Designing a minibinder against the putative ABC transporter ATP-binding protein YknY

The target is YknY from Bacillales, with the sequence: MRELSDEKKAYLRNRHIGFVFQSFFLLPRLTAAENVELPLIYRGMDARSRKTRAAEALDRVGLSDREKHLPGELSGGQRQRVAIARALVNSPKLVLADEPTGNLDTATGTEIMEILKDLNGRGTTVVLITHEKEIADFARRTLLIRDGRIICQ

The starting binder has the sequence: GEYDFFKEDYYVAEFNIDLEETLDIVEKSLKELEKEGMNELIRRVMKVLGLVLVRAKKEQPDDKKLIKQAEKVFKKYKKYLQ

Predicted starting complex, target first:
């Protein structure tokens, strides 16, 4: 199992933006709850508080019953839900989701997009990057970047 | 075009954002990421800045302060897109 590089750990330390990636970037030897705690550990939060916050974040993504599971015991959709909970746990003002459904089948990808839409409905700014038009169409506004040019849709 | 430095084809989409608030978040994040030398994350955040700039010019053209600030931030960090 590889440790995260310094650049990959930066997304856990950023207090302004929560990051969600196509490849999840969950630590395979940490449970779902332990993965969600990581940004709070970098913040210096005490164990009791961070465990409470991680449980709440997992509940928000519908994974209360998977807190003790390792990433290898989770489906791709469940792993992405853990990654979303991790992105949320430090209450960022913005979530940047980069290809969040790229490794998921259509039905599972729709479920993930509904979670991101719900986050926005609760006041979190959400920006999505994808090469899939159908996924971009979940958002309210879409800009297309093609051949280095921005083409409004 | 004025944003020709984005080399990959993709969609940048958003769920009802506040442009001024988002610009503030992006600028603070870019400063922090630059201090940490996190070039790949800077490139990803710059895509959000591109969205803000295009929307500000198109939808709030009379908000010259917002547009000028977005352009200033973009110019400062565009070196990471090359």
């Amino acid at each position: 199992m590889r440790e995260l590089s310094d650049e990959k750990k930066a997304y856990l330390r950023n207090r302004h933006i929560g990051f969600v990636f196509q490849s999840f970037f969950l630590l395979p030897r940490l449970t779902a709850a332990e993965n969600v705690e990581l940004p709070l550990i970098y913040r210096g939060m005490d164990a009791r508080s961070r465990k409470t916050r991680a449980a709440e974040a997992l509940d928000r993504v519908g994974l209360s019953d998977r807190e003790k599971h390792l990433p290898g015991e989770l489906s791709g959709g469940q792993r992405q839900r853990v990654a979303i909970a991790r992105a949320l746990v430090n209450s960022p003002k913005l979530v940047l989701a980069d290809e969040p459904t790229g490794n998921l089948d259509t039905a599972t990808g729709t479920e993930i997009m509904e979670i991101l839409k719900d986050l926005n409905g609760r006041g979190t700014t959400v920006v999505l990057i994808t090469h899939e038009k159908e996924i971009a169409d979940f958002a309210r506004r879409t800009l297309l970047i093609r051949d280095g040019r921005i083409i409004c849709q | 075009g004025e944003y020709d430095f984005f080399k990959e084809d993709y969609y940048v989409a958003e769920f009802n954002i506040d442009l001024e608030e988002t610009l503030d978040i992006v600028e603070k994040s870019l400063k922090e990421l630059e201090k940490e030398g996190m070039n790949e994350l800077i490139r990803r955040v710059m895509k959000v800045l591109g969205l803000v700039l295009v929307r500000a010019k198109k939808e709030q053209p009379d908000d010259k302060k917002l547009i000028k600030q977005a352009e200033k931030v973009f110019k400062k960090y565009k070196k990471y897109l090359q």

All structures and outcomes here are computed predictions, plausible but unconfirmed by any measurement.

Trial 1 makes the binder replacements Asp4→Leu/Phe6→Pro/Tyr11→Phe/Leu41→Met. Against the target, this form is predicted to perform on a par with the starting design, which remains the incumbent, the best design so far. Without its hydroxyl, binder residue 11 still lies against target residues Thr130 to Lys133, suggesting that the ring does most of the work. Binder Pro6 gives up a backbone hydrogen bond to target Gly148, but the neighbouring Phe5 takes it over.

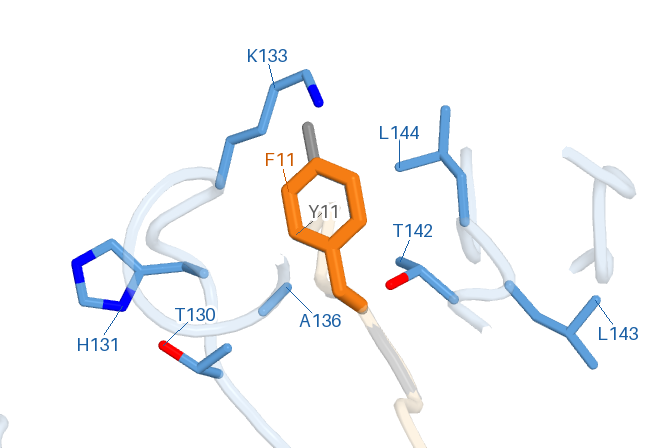
Binder Tyr11→Phe, with the old side chain gray, the new one orange, and target residues including Thr130, His131 and Lys133 blue. The close-ups each come from a single predicted structure, whose polar contacts are dashed; the discussion ignores those that don't recur across predictions.

Trial 2 makes Asp4→Arg/Ile17→Met/Leu33→Phe/Leu41→Met. With these in place, the target is predicted to be engaged better, and this design becomes the incumbent. In the binder's first helix, Leu33 only grazes target Asn14, whereas Phe33 rests against target Ala10, Tyr11, Asn14 and Phe19. Binder Met41 keeps the aromatic neighbours of the old leucine, and Arg4 reaches target Arg149 despite their like charges. Filling a largely nonpolar patch with a ring plausibly helps, but no replacement is isolated.

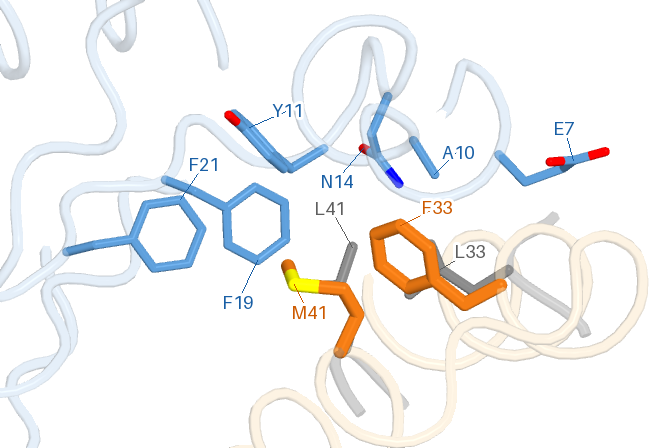
Binder Leu33→Phe/Leu41→Met beside target Ala10, Tyr11, Asn14, Phe19 and Phe21.

Trial 3 makes Leu19→Tyr. Per the model, this probably enhances recognition of the target, and it is carried forward. The leucine, in the first helix, has no lasting target contact, and the tyrosine only brushes target Arg141. Elsewhere, binder Asn16 and Arg55 gain hydrogen bonds to target Asn120 and Thr142, respectively. The gain belongs to this replacement, though so light a contact suggests a partly indirect effect.

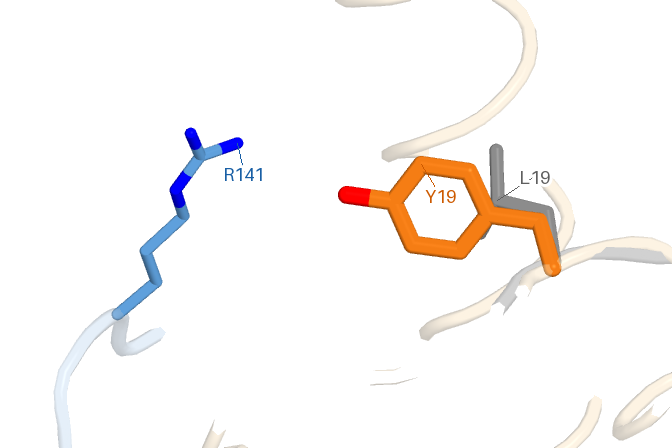
Binder Leu19→Tyr beside target Arg141.

Trial 4 makes Phe6→Leu/Lys7→His/Arg44→Phe/Lys58→Tyr. This form is predicted to perform far worse than the incumbent. Arg44, in the binder's second helix, lies against target Phe21 and forms a salt bridge with target Asp98. Phenylalanine finds more hydrophobic neighbours but leaves that carboxylate without its partner, a likely cost. The other three positions also lose their target contacts, so the blame may be shared.

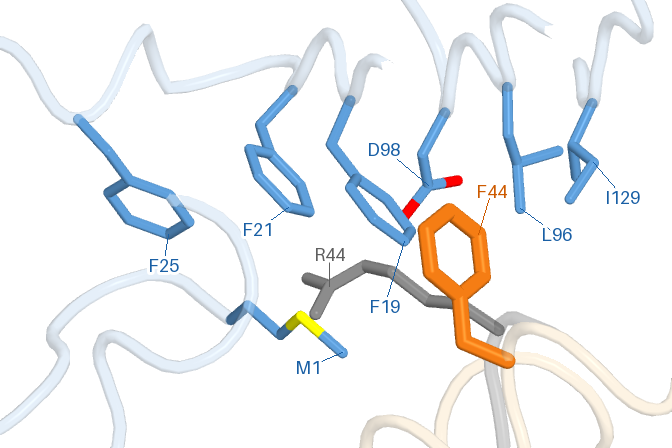
Binder Arg44→Phe among target Phe19, Phe21, Leu96, Asp98 and Ile129.

Trial 5 makes Phe5→Leu/Phe15→Tyr/Lys58→Arg/Glu59→His. With these in place, modelled engagement is far worse than the incumbent's. Binder Leu5 loses the ring's packing against target Ile145 and Ile150. Binder Tyr15 occupies the same pocket as phenylalanine but loses the backbone hydrogen bond to target Val126, perhaps because accommodating the hydroxyl shifts the loop. Binder His59 also drops a salt bridge to target Arg141. These losses cannot be weighed separately here.

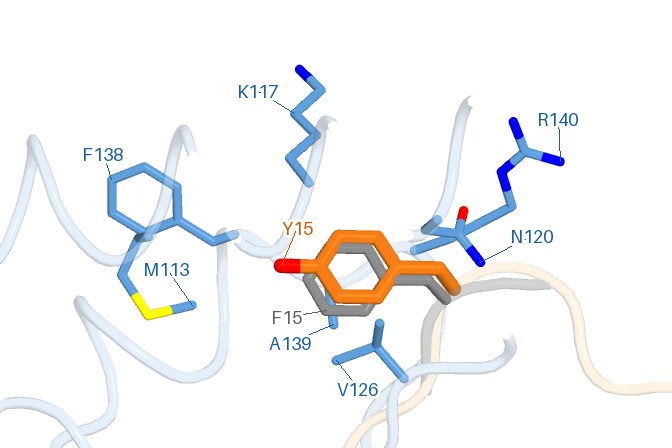
Binder Phe15→Tyr among target Lys117, Asn120, Val126, Phe138 and Ala139.

Trial 6 makes Glu2→Asp/Glu36→Asp/Arg44→Gln. Per the model, the set probably impairs recognition, and it is discarded. Binder residue 2 stays off the interface, and Asp36 preserves the salt bridge to target Arg13. The clearest change is at binder Gln44, which offers target Asp98 a neutral hydrogen bond in place of a charge pair and no longer covers target Phe21.

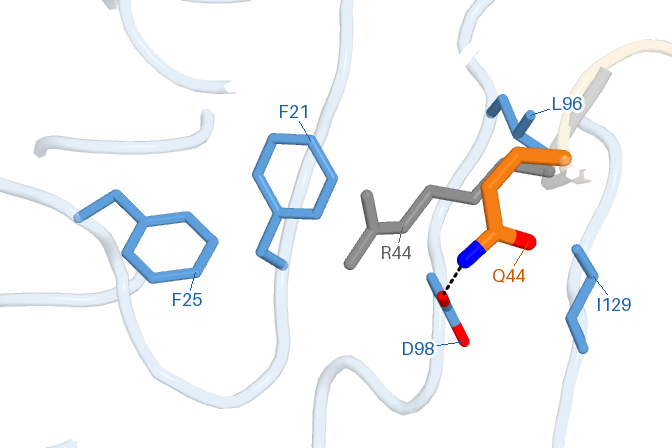
Binder Arg44→Gln near target Phe21, Leu96 and Asp98.

Trial 7 makes Glu2→Gln/Ile25→Phe/Glu36→Gln/Arg44→Thr. Against the target, this form is expected to do worse than the incumbent. The salt bridges to target Arg13 and Asp98 both disappear. In the first helix, binder Phe25 touches target His16 and Lys93 but loses the isoleucine's contacts with target Ile17 and Leu94, so a flat ring may fit here less well than a branched chain.

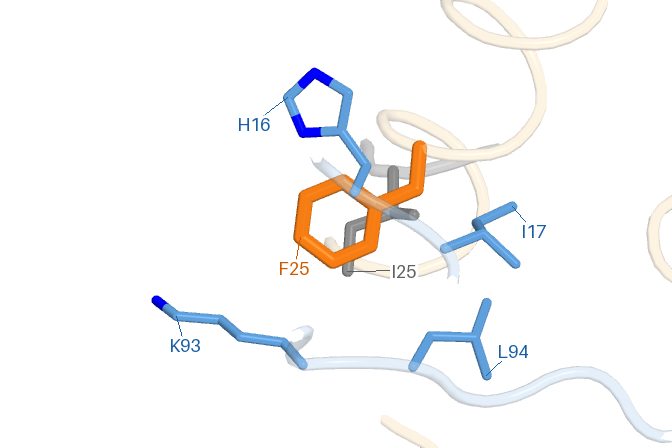
Binder Ile25→Phe beside target His16, Ile17, Lys93 and Leu94.

Trial 8 makes Glu2→Ile/Asn16→Asp/Glu32→Lys/Glu59→Pro. With these in place, the target is predicted to be engaged far worse than by the incumbent. Binder Asp16 gains a salt bridge to target Arg140 but loses a backbone hydrogen bond to target Asn120. Binder Lys32 gives up hydrogen bonds to target Asn14 and His16 and brings positive charge near target Arg13. Binder Pro59 loses contact with target Arg141 and, lacking an amide hydrogen, may also disturb the second helix.

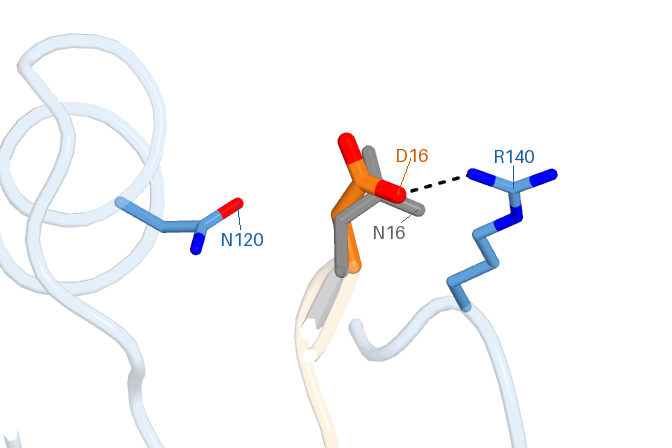
Binder Asn16→Asp beside target Asn120 and Arg140.

Trial 9 makes Glu8→Asp/Glu14→Asp/Arg44→Asn. The model suggests that these shorter side chains impair recognition, so the incumbent stays. On the binder's strand, Asp14 keeps its backbone hydrogen bonds but stops leaning on target Arg141. Binder Asn44 hardly reaches target Phe21 or Asp98, again pointing to a need for length and positive charge there.

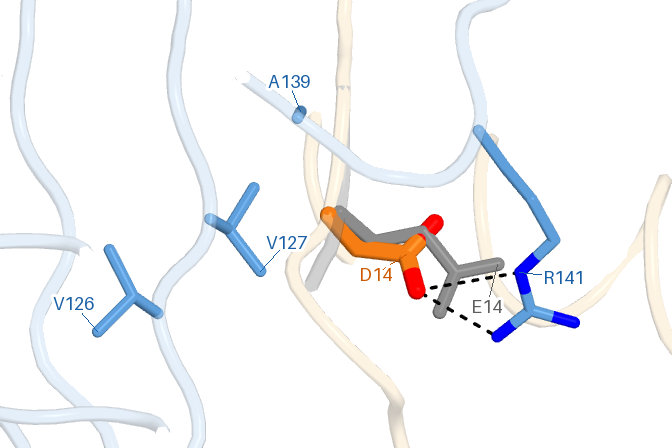
Binder Glu14→Asp near target Val126, Val127, Ala139 and Arg141.

Trial 10 makes Glu21→Asp. This form is computed to perform on a par with the incumbent and is not kept. Shortening this first-helix side chain removes both its packing and its salt bridge with target Lys93. That pair apparently contributes little, as is common for salt bridges that compete with water.

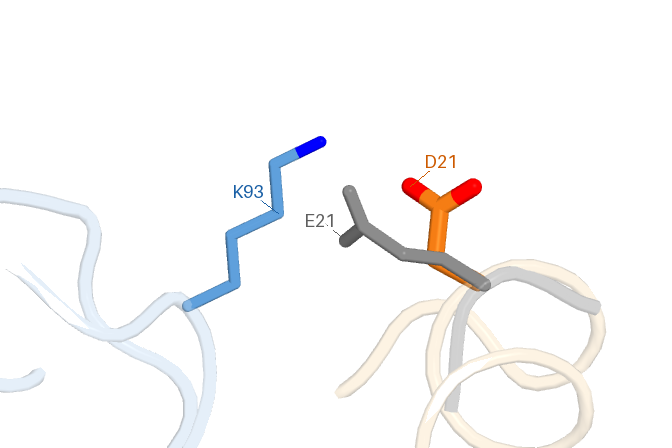
Binder Glu21→Asp beside target Lys93.

Trial 11 makes Arg4→Lys/Tyr10→Ala/Tyr11→Met/Gly50→Glu. With these in place, predicted engagement falls below the incumbent's. Both strand positions keep their backbone hydrogen bonds, but binder Ala10 no longer covers target Ile145, and Met11 loses packing against target Thr130 and Leu144. The preceding binder loop loses its hydrogen bonds to target Gly148. A new salt bridge from binder Glu50 to target Arg149 does not appear to compensate.

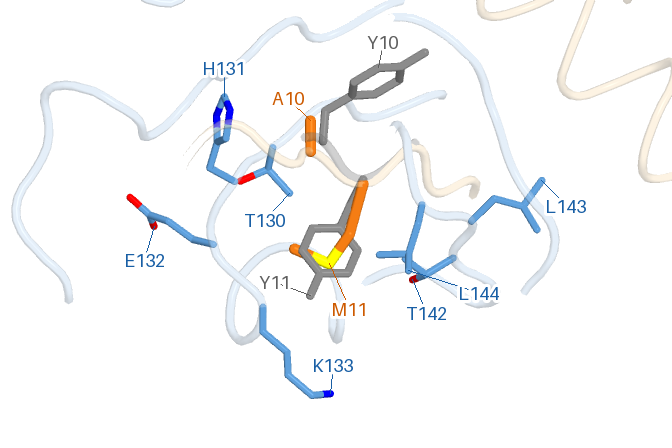
Binder Tyr10→Ala/Tyr11→Met near target Thr130, His131, Lys133 and Leu144.

Trial 12 makes Glu2→Lys/Glu21→Ala/Glu59→Gln. Per the model, this probably leaves recognition intact, and the incumbent stands. Binder positions 21 and 59 lose their salt bridges to target Lys93 and Arg141. Neither seems essential, so losing the latter is unlikely by itself to explain trials 5 and 8.

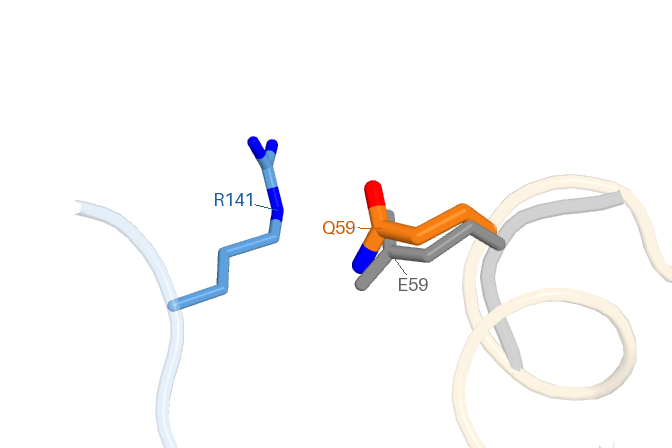
Binder Glu59→Gln beside target Arg141.

Trial 13 makes Phe6→Pro/Val12→Ile/Glu59→Asp. Against the target, this form is predicted to perform better, and it becomes the incumbent. Binder Ile12 keeps the backbone bond to target Leu143 and adds hydrophobic contacts with target Val127, Ile129, Leu143 and Ile145. Binder Asp59 retains the salt bridge to target Arg141. Binder Pro6 loses its bond to target Gly148, while binder Gly1 and Tyr3 gain contacts around target Gly148 and Arg149. Any of these changes could contribute.

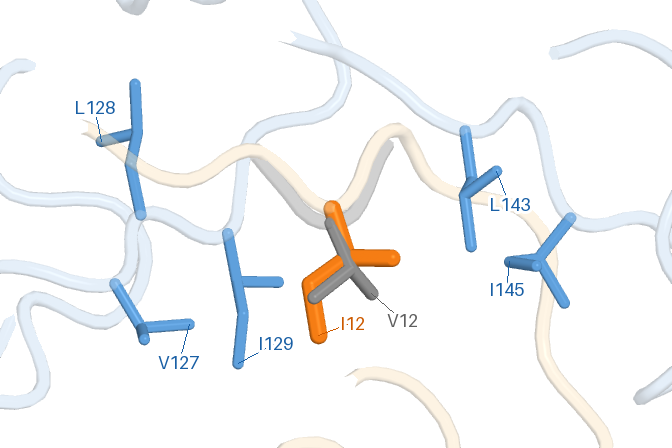
Binder Val12→Ile among target Val127, Ile129, Leu143 and Ile145.

Trial 14 makes the reversal Ile12→Val. With valine restored, the target is predicted to be engaged about as well, and the incumbent keeps Ile12. The extra packing vanishes while the backbone bond to target Leu143 persists. The previous gain therefore probably owes more to binder Pro6, Asp59 or both than to the conspicuous isoleucine contacts.

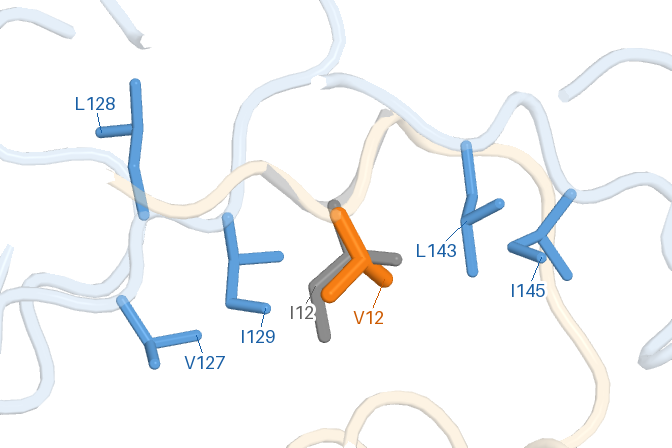
Binder Ile12→Val among target Val127, Ile129, Leu143 and Ile145.

Trial 15 makes Phe33→Tyr/Met41→Gln/Arg44→Thr/Arg55→Asp. According to the model, the set probably impairs recognition, and it is dropped. Binder residues 33, 41 and 44 all form new hydrogen bonds, and Asp55 turns a like-charge approach to target Arg141 into a salt bridge. However, their packing against target Phe19 and Phe21 is lost, along with the bridge to target Asp98. The added polar contacts seem a poor exchange.

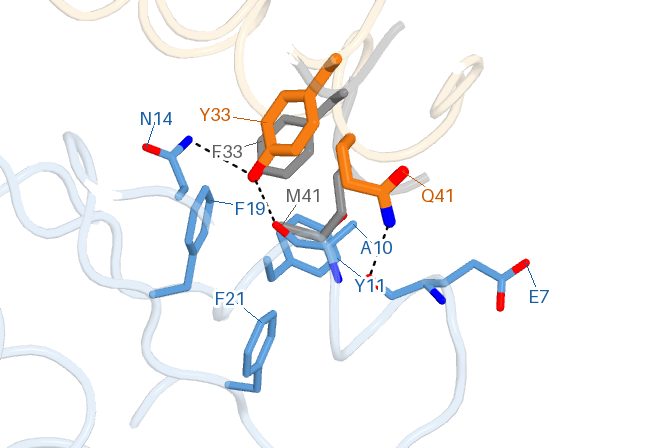
Binder Phe33→Tyr/Met41→Gln near target Glu7, Ala10, Asn14, Phe19 and Phe21.

Trial 16 makes Ile12→Tyr. This form is predicted to perform worse than the incumbent. Tyrosine keeps the backbone bond but loses packing with target Val127 and Leu143, and the binder's N-terminus loses contacts with target Gly148 and Arg149. Since valine also lacks that packing and is tolerated, the ring's bulk or polarity is the likelier problem.

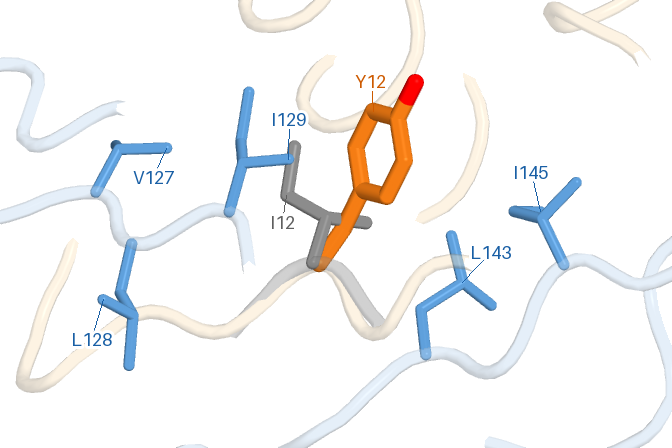
Binder Ile12→Tyr among target Val127, Ile129, Leu143 and Ile145.

Trial 17 makes Glu14→Trp. With it in place, modelled engagement matches that of the incumbent, which is retained. Tryptophan preserves the backbone bonds to target Arg140 and Arg141 and spreads over target Val127, Arg141, Thr142 and Leu143. Binder Ile12 meanwhile loses its packing on target Val127 and Leu143, so the ring may mostly redistribute contact.

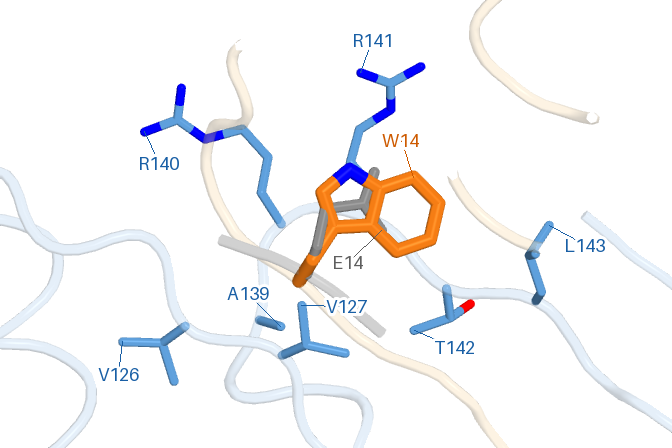
Binder Glu14→Trp near target Val127, Arg141, Thr142 and Leu143.

Trial 18 makes Tyr19→Asp/Glu36→Phe/Lys47→Leu. Per the model, this probably impairs recognition severely, and it is rejected. Binder Leu47 touches target Ile129 just as lysine does. Binder Asp19 loses the hydrogen bond that the incumbent's tyrosine now makes to target Arg141, and binder Phe36 loses the salt bridge to target Arg13. These two are the likelier causes, although neither is isolated.

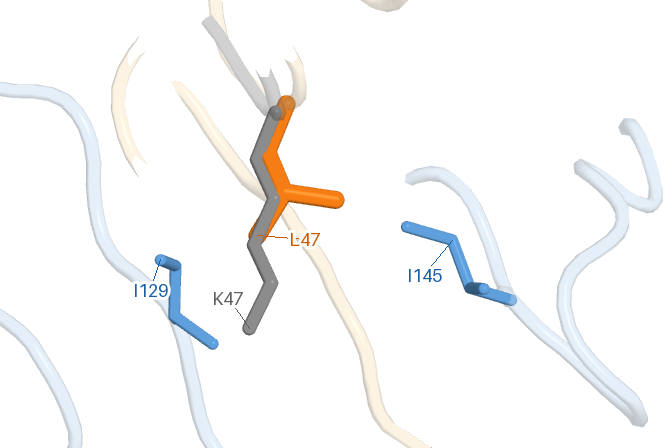
Binder Lys47→Leu near target Ile129 and Ile145.

The best design overall comes from trial 13 and is predicted to engage the target far better than the start. It carries Asp4→Arg/Phe6→Pro/Val12→Ile/Ile17→Met/Leu19→Tyr/Leu33→Phe/Leu41→Met/Glu59→Asp.

Its sequence is: GEYRFPKEDYYIAEFNMDYEETLDIVEKSLKEFEKEGMNEMIRRVMKVLGLVLVRAKKDQPDDKKLIKQAEKVFKKYKKYLQ

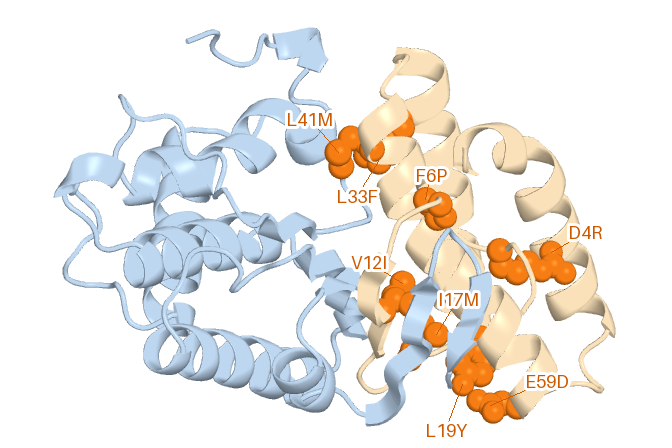
The final complex, with the target pale blue, the binder pale orange and side chains that differ from the start as orange spheres.

The predictions favor a binder whose strand, through residues 10 to 14, pairs by its backbone with target Leu128 and Thr130 on one side and Arg140 to Ile145 on the other. In and around that strand, they favor aromatic rings at binder positions 10 and 11, valine or isoleucine at 12, and phenylalanine at 5 and 15, while 14 accepts glutamate or tryptophan and 6 accepts proline. On the helices, they favor tyrosine at 19, a branched aliphatic chain at 25, and nonpolar side chains at 33 and 41 over the patch around target Phe19. The preferred polar partners are binder Arg44 for target Asp98, an acid at 36 for target Arg13, and binder Glu32 for target His16, whereas the salt bridges from binder positions 21 and 59 appear dispensable.

The predictions disfavor tyrosine at binder position 12 and designs that replace Arg44, strip the strand's rings, make 33 and 41 polar, or put lysine at 32 and proline at 59. Only positions 12, 14, 19 and 21 are tested singly, so the other preferences remain inferences from replacements made together.